Substitutions in an antibody Fv against a ribonuclease P protein

Target, the ribonuclease P protein component from unclassified Gammaproteobacteria: MGKELTLSKNLRRKKLTKEMFGWSVFSVTSEVSVFFNTNNDNKNSILVSIPKKAVKEAHKRNLLRRKTKEVFRLNAKREKTIDYLVRFNKFAEGFEGSLEDFFKNV

Starting Fv, with heavy and light variable domains: VH: QVQLQESGPGLVAPSQSLSITCTVSGFSLTSYNVNWVRQPPGKGLEWLGMIETSGYTEYNSALKSRLSISKDNSKSQVFLKMNSLHTDDTARYYCARIGMGYLAYWGQGTTLTVSS VL: DIVLTQSPASLSASVGETVTITCRASGNLILNVAWYQQKQGKSPQLLVYSASNLADGVPSRFSGSGSGTQYSLKINSLQPEDFGSYYCQHNYYNYRTFGGGTKLEIK

This is the structural model for those sequences.
Amino acid sequence: MGKELTLSKNLRRKKLTKEMFGWSVFSVTSEVSVFFNTNNDNKNSILVSIPKKAVKEAHKRNLLRRKTKEVFRLNAKREKTIDYLVRFNKFAEGFEGSLEDFFKNV
Amino acid sequence: QVQLQESGPGLVAPSQSLSITCTVSGFSLTSYNVNWVRQPPGKGLEWLGMIETSGYTEYNSALKSRLSISKDNSKSQVFLKMNSLHTDDTARYYCARIGMGYLAYWGQGTTLTVSS
Amino acid sequence: DIVLTQSPASLSASVGETVTITCRASGNLILNVAWYQQKQGKSPQLLVYSASNLADGVPSRFSGSGSGTQYSLKINSLQPEDFGSYYCQHNYYNYRTFGGGTKLEIK
Repeated sequence: MGKELTLSKNLRRKKLTKEMFGWSVFSVTSEVSVFFNTNNDNKNSILVSIPKKAVKEAHKRNLLRRKTKEVFRLNAKREKTIDYLVRFNKFAEGFEGSLEDFFKNV
Repeated sequence: QVQLQESGPGLVAPSQSLSITCTVSGFSLTSYNVNWVRQPPGKGLEWLGMIETSGYTEYNSALKSRLSISKDNSKSQVFLKMNSLHTDDTARYYCARIGMGYLAYWGQGTTLTVSS
Repeated sequence: DIVLTQSPASLSASVGETVTITCRASGNLILNVAWYQQKQGKSPQLLVYSASNLADGVPSRFSGSGSGTQYSLKINSLQPEDFGSYYCQHNYYNYRTFGGGTKLEIK
């Protein structure tokens, strides 16, 4: 089956897949790491993974997703376009600056 | 299951060019990144570069002017090319696949000797 | 560029001993560290990723630790199959840098 051109590649990347762990990884803090891979779609994409084992409370997971997506929207501007998986291993505070630096320099 | 196998010319004269092929099985080059690493006799590991699923490449900055990495997804092959060989390029050359962001699967390596 | 200094360059130890190998960096690695084992004549094998996670199939006598600029690989109760060379490796985005290696020999 070829690519589905009627659907955004971001919709297909809203689910965690094994292939994302075949990308390069970079830890931006001890709590937050980013798997990343260049794409040919002319736009960046993001998936935020926060296992319940890492952060049990849903409102805290939603907070982390909102903060992460906002940093992504403001800072992910590059000549090359990248698919990102941002993964939390526990609840984190104060990670936004480090994640901003990552998006600006990847 | 996952396997990588390097093949190359074995012996090459200085100033000539190298081409090494990494043939993979058990995974698709459209799904996993591949890296190249070399090891001179009796010495440590040196990262050479990588190719992403998209075809994007990154190289060791000291060697970048002489290196080219490409692939053929349909043949399950990744290619390392190096120009202007020196005797210092004598090494065992490995290809390796990413797992969890690190080099989890390695080929057996192929030895290149650069000698006149 | 981040420089990795691995120590010791070589060591001898007896079966049953505990050994520690150290990787020191010129800058903060933020746990972007892996450890590889290479037995003589063989390809490297991933032991530890992200500073402290054991790769699949790696015995629990291996452990990785560290933060900031210093990271360590510890081998408890050394076994005959553990002799060989060990390398730390740092990721900086797509770029990778290896330490100089540590050769572990049987005493």

The site centers on the target strand from Ser24 to Thr29, together with nearby Phe21 and Gly22, the stretch from Phe36 to Asn40, and the C-terminal end. Numbering is sequential along each chain. Binder residues are marked heavy or light, and all others belong to the target. Every structure and outcome here is predicted rather than measured. Each step modifies the working design, the best so far, and its substitutions carry forward only where stated.

Problem 1. What follows from heavy E52R/light I30V, in CDR-H2 and CDR-L1?

Solution. The design ranks far lower. Heavy Glu52 hydrogen-bonds to Thr38 and light Ile30 rests on Thr29, but the variant cannot be placed reliably. A long, oppositely charged arginine may fit poorly beside Thr38, though no contacts confirm this.

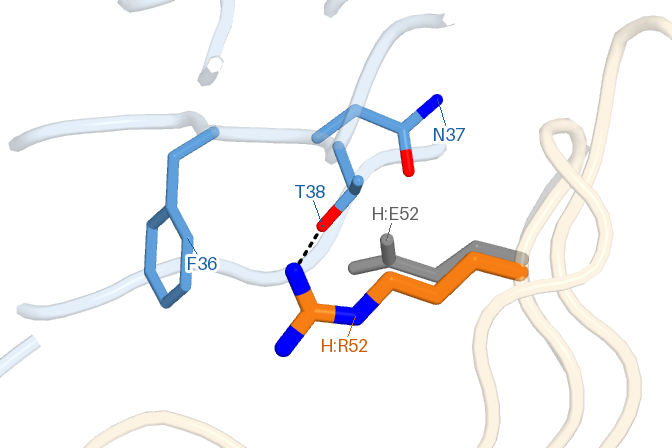
Heavy E52R near target Asn37 and Thr38, with the old side chain gray, the new one orange and target residues blue. The close-ups each come from a single predicted structure, whose polar contacts are dashed; the text follows the consensus of the predictions, so the two can differ.

Problem 2. How does heavy E52Q/light Y95L fare?

Solution. The modelled interface improves, and both substitutions enter the working design. Heavy Gln52 keeps the hydrogen bonds to the backbone and side chain of Thr38, which heavy Ser54 now also packs against. Light position 95 makes no lasting contact either way. A neutral amide may suit this spot better than an acid, but neither substitution is tested alone.

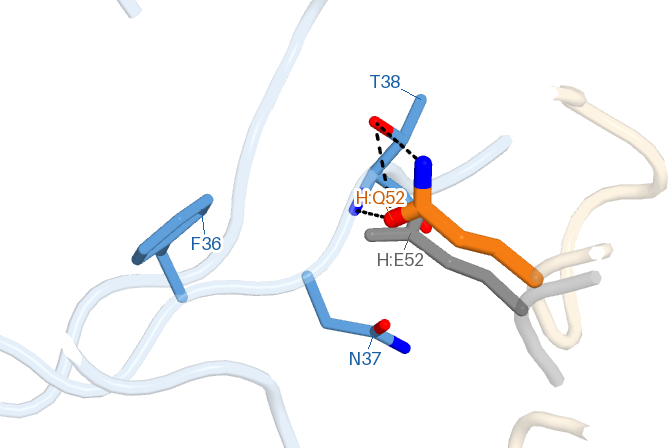
Heavy E52Q beside target Phe36, Asn37 and Thr38.

Problem 3. What does heavy G101R/light Y92R do in the two CDR3 loops?

Solution. It is predicted to destabilize the complex greatly. Heavy Arg101 reaches Val25 and hydrogen-bonds to Ser27 and Ser33, but loses glycine's backbone bond to Phe21. Light Arg92 only grazes Phe26, where tyrosine packs. The new polar contacts apparently cannot repay these losses.

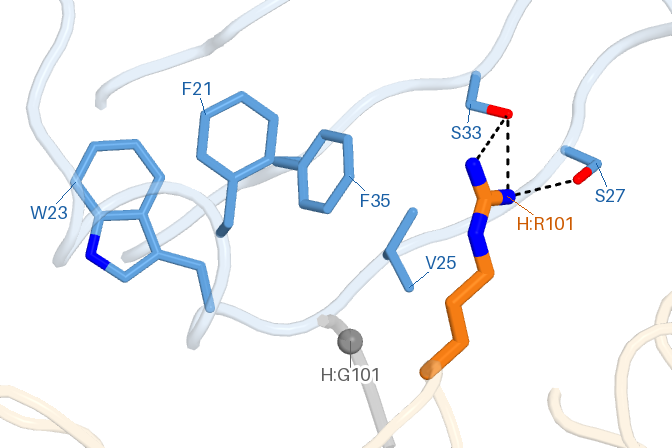
Heavy G101R among target Phe21, Val25, Ser27 and Ser33.

Problem 4. What about heavy G101D/light Y93F?

Solution. This is computed to be highly unfavorable. In the working design, heavy Gly101 bonds to Phe21, and light Tyr93 lies against Phe26, Phe102, Asn105 and Val106. The variant has no dependable binding arrangement, so the cause remains open.

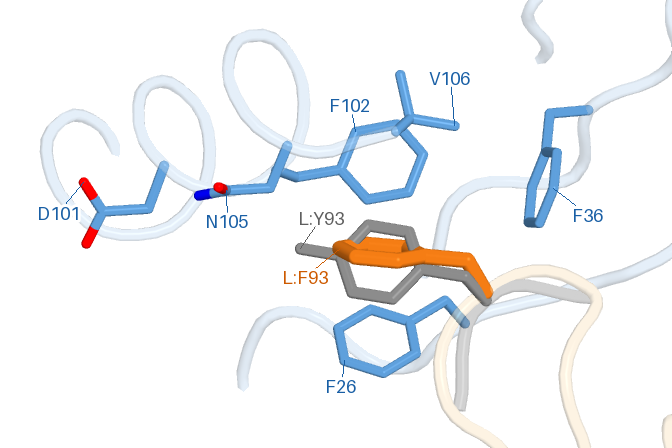
Light Y93F with target Phe26, Phe102, Asn105 and Val106.

Problem 5. Where does heavy M100F/light Y93P rank?

Solution. It ranks much lower. Heavy Phe100 preserves methionine's contacts with Phe21, while light Pro93 gains Phe36 but gives up Asn105 and Val106. Light Tyr92 loses Phe26, and light Asn94 and heavy Gly101 lose hydrogen bonds, suggesting that both loops shift.

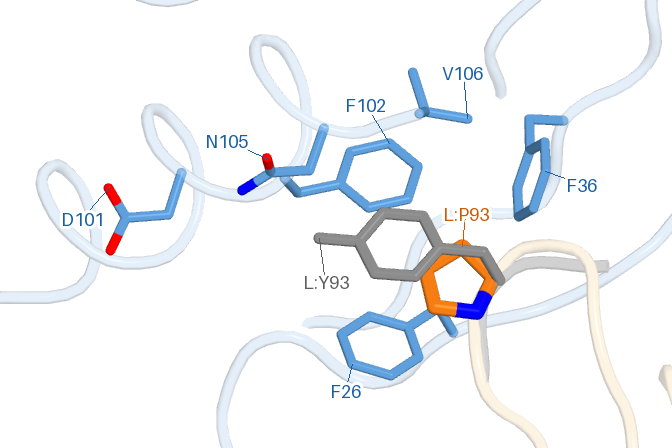
Light Y93P near target Phe26, Phe36 and Phe102.

Problem 6. How does the interface respond to heavy S54T/G99F?

Solution. The modelled interface deteriorates. Heavy Thr54 adds a hydrogen bond to Thr38 but drops the one to Asn40. Heavy Phe99, like glycine, hardly meets Phe21, and heavy Gly101 loses its bond there. The added bulk may disturb CDR-H3.

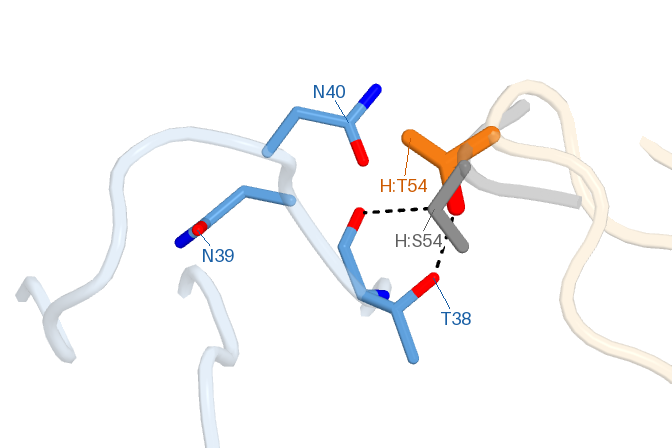
Heavy S54T alongside target Thr38, Asn39 and Asn40.

Problem 7. What is expected of heavy M50L/light Y93K?

Solution. A much weaker binder is expected. Heavy position 50 only skims Ser24 with either residue. Light Lys93 retains just Asn105 among tyrosine's partners, probably because a flexible, charged chain suits the hydrophobic patch poorly.

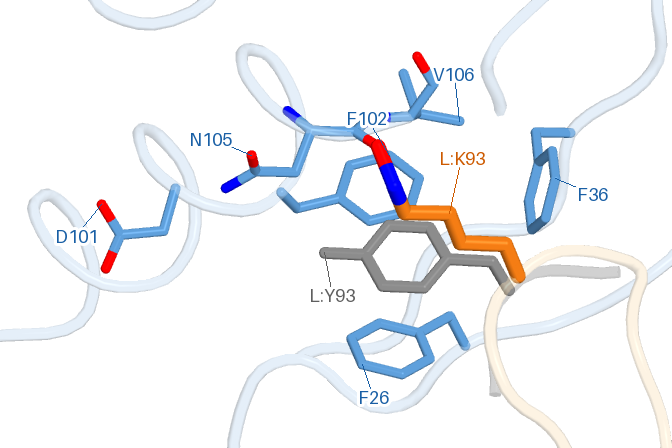
Light Y93K with target Phe26, Phe102 and Asn105.

Problem 8. What happens with heavy I98R/M100Y in CDR-H3?

Solution. The modelled interface deteriorates sharply. Heavy Arg98 keeps Gly22 and exchanges Trp23 for Ser24, while heavy Tyr100 loses both packing and backbone bonding with Phe21. These larger, more polar residues may keep the loop from seating closely.

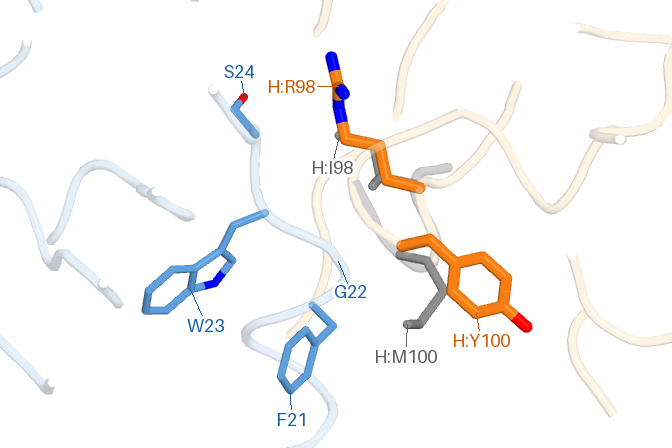
Heavy I98R/M100Y beside target Phe21 through Ser24.

Problem 9. How does heavy Q52N/light Y92L compare with the working design?

Solution. It ranks lower. The shorter heavy Asn52 keeps the bond to Thr38's backbone but trades its side chain for Asn37, which heavy Asn33 releases. Light Leu92 still contacts Phe26. Glutamine's reach may better fit this polar network.

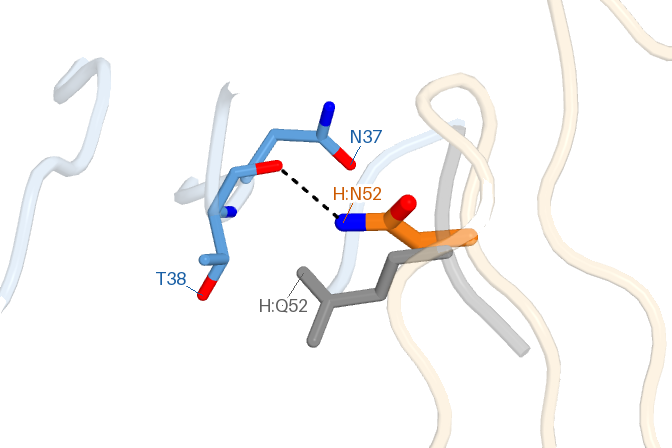
Heavy Q52N next to target Asn37 and Thr38.

Problem 10. What does heavy Y32H/light I30V do in the CDR1 loops?

Solution. It is predicted to destabilize the complex. Heavy His32 loses tyrosine's contact with Glu19 and scarcely reaches Gly22. Light Val30 keeps Ser27 and Thr29 but loses Val28. Both smaller side chains seem to cover less of the target.

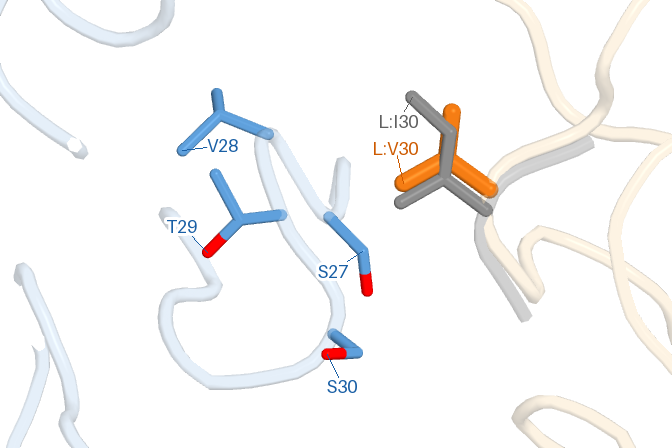
Light I30V along target Ser27 through Ser30.

Problem 11. What results from heavy I98L/light L31T?

Solution. The pair is predicted to stabilize the complex and joins the working design. Heavy Leu98 keeps Gly22 but leaves Trp23, light Thr31 only brushes Ser30 where leucine packs, and light Ile30 loses Val28. These thinner contacts do not explain the gain.

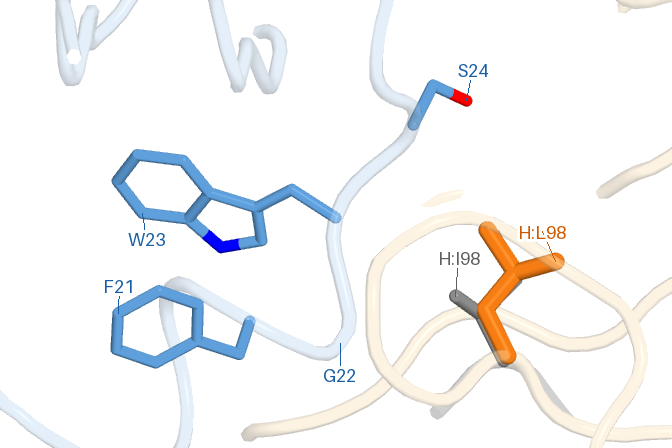
Heavy I98L near target Gly22 and Trp23.

Problem 12. How does heavy Y32F/light Y93S fare?

Solution. It is computed to be very unfavorable. Heavy Phe32 maintains packing with Glu19 and Gly22, but light Ser93 keeps only a glancing contact with Phe26, and light Arg96 loses its hydrogen bond to Ser24. Serine is probably too small to cover the aromatic patch.

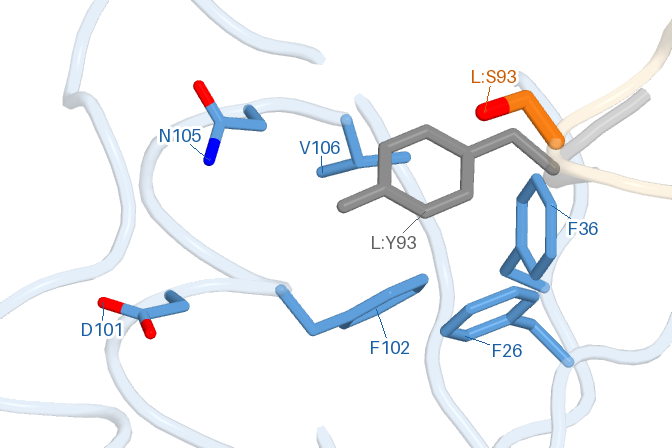
Light Y93S with target Phe26, Phe102 and Val106.

Problem 13. What follows from heavy F27W/G101K?

Solution. The design ranks far lower. Heavy position 27 has no persistent contact before or after. Heavy Lys101 reaches Val25, Ser33 and Phe35, but heavy positions 100 and 101 both lose their backbone bonds to Phe21, and heavy Tyr102 leaves Val25. As in step 3, a side chain here may displace the loop.

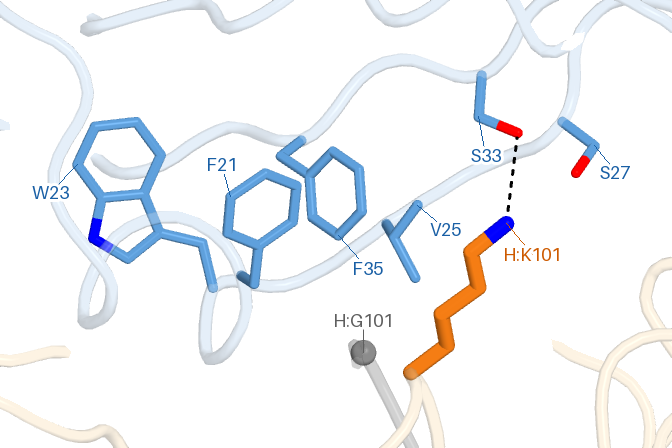
Heavy G101K among target Phe21, Val25, Ser33 and Phe35.

Problem 14. What is expected of heavy N33D/Y102H?

Solution. It is expected to be a weaker binder. Heavy Asp33 still hydrogen-bonds to Asn37 and heavy His102 still meets Val25. Heavy Leu98 gains packing while heavy Ser54 loses some, so the contacts offer no clear explanation.

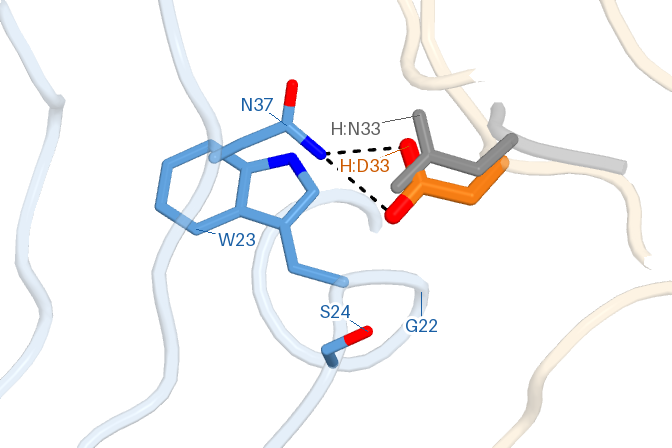
Heavy N33D near target Gly22, Ser24 and Asn37.

Problem 15. Where does heavy S31F/Y56W rank?

Solution. It ranks about level and is not kept. Heavy Phe31 packs against Glu19, which serine hardly reaches, and heavy Trp56 adds Lys80 to its Thr38 contact. Laying rings against flexible, charged side chains may bring little benefit.

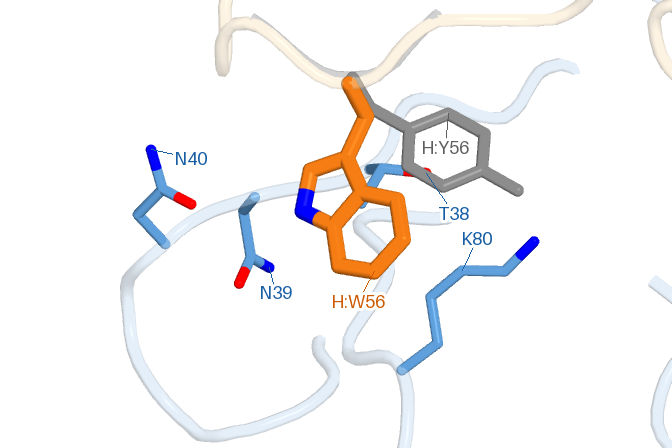
Heavy Y56W beside target Thr38 and Lys80.

Problem 16. What does heavy Y32S/light Y93L do?

Solution. The modelled interface deteriorates. Heavy Ser32 loses Glu19 and Gly22, and light Arg96 releases Ser24. Light Leu93 holds Phe26, Phe102 and Asn105 but misses Val106, so leucine may partly replace the ring's packing.

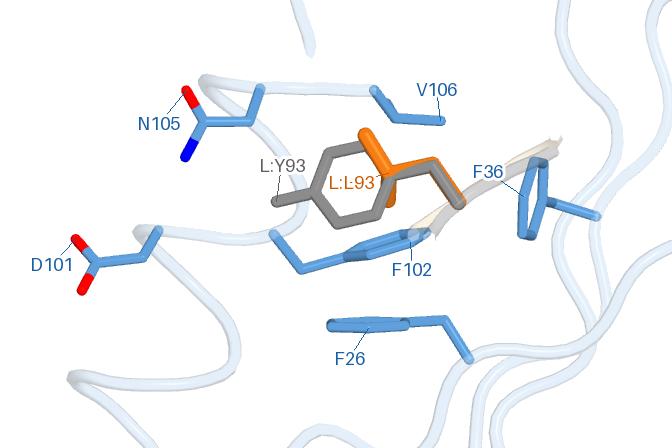
Light Y93L with target Phe26, Phe102, Asn105 and Val106.

Problem 17. How does heavy Y32K/light Y92S fare?

Solution. It is predicted to destabilize the complex severely. Heavy Lys32 keeps Gly22 but loses Glu19 despite their opposite charges. Light Ser92 nearly loses Phe26, and light Arg96 no longer bonds to Ser24. Removing both rings plausibly costs too much packing.

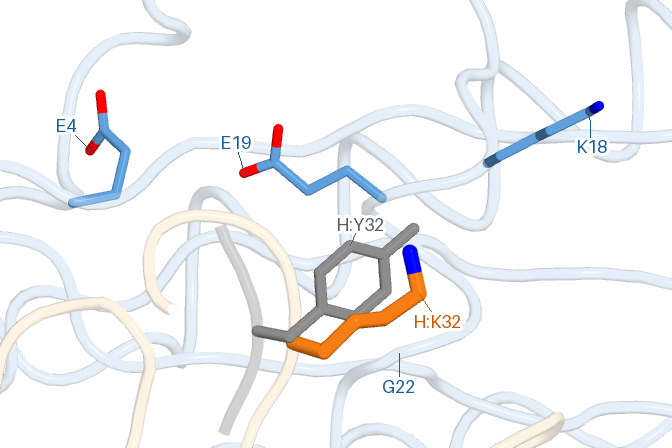
Heavy Y32K near target Lys18, Glu19 and Gly22.

The best design combines heavy E52Q/I98L with light L31T/Y95L. It ranks far higher than the start, and its interface is predicted with confidence.

Final sequence: VH: QVQLQESGPGLVAPSQSLSITCTVSGFSLTSYNVNWVRQPPGKGLEWLGMIQTSGYTEYNSALKSRLSISKDNSKSQVFLKMNSLHTDDTARYYCARLGMGYLAYWGQGTTLTVSS VL: DIVLTQSPASLSASVGETVTITCRASGNLITNVAWYQQKQGKSPQLLVYSASNLADGVPSRFSGSGSGTQYSLKINSLQPEDFGSYYCQHNYYNLRTFGGGTKLEIK

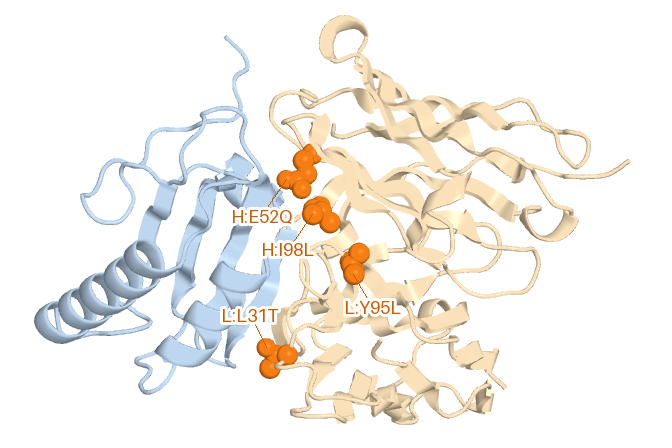
The final complex, with the target pale blue, the binder pale orange and side chains that differ from the start as orange spheres.

Because substitutions come in pairs, preferences at single positions are inferences. The predictions favor tyrosines at light 92 and 93 against Phe26, with light Tyr93 extending to Phe102, Asn105 and Val106. They favor heavy Met100 and Gly101 for backbone bonding to Phe21, heavy Leu98 against Gly22, and heavy Tyr32 across Glu19 and Gly22. From Asn37 to Asn40, they favor neutral hydrogen-bonding partners: heavy Asn33, Gln52, Thr53 and Ser54. They argue against charged residues at heavy 101, small or charged replacements for the light tyrosines at 92 and 93, and new side-chain contacts that come at the expense of backbone hydrogen bonds.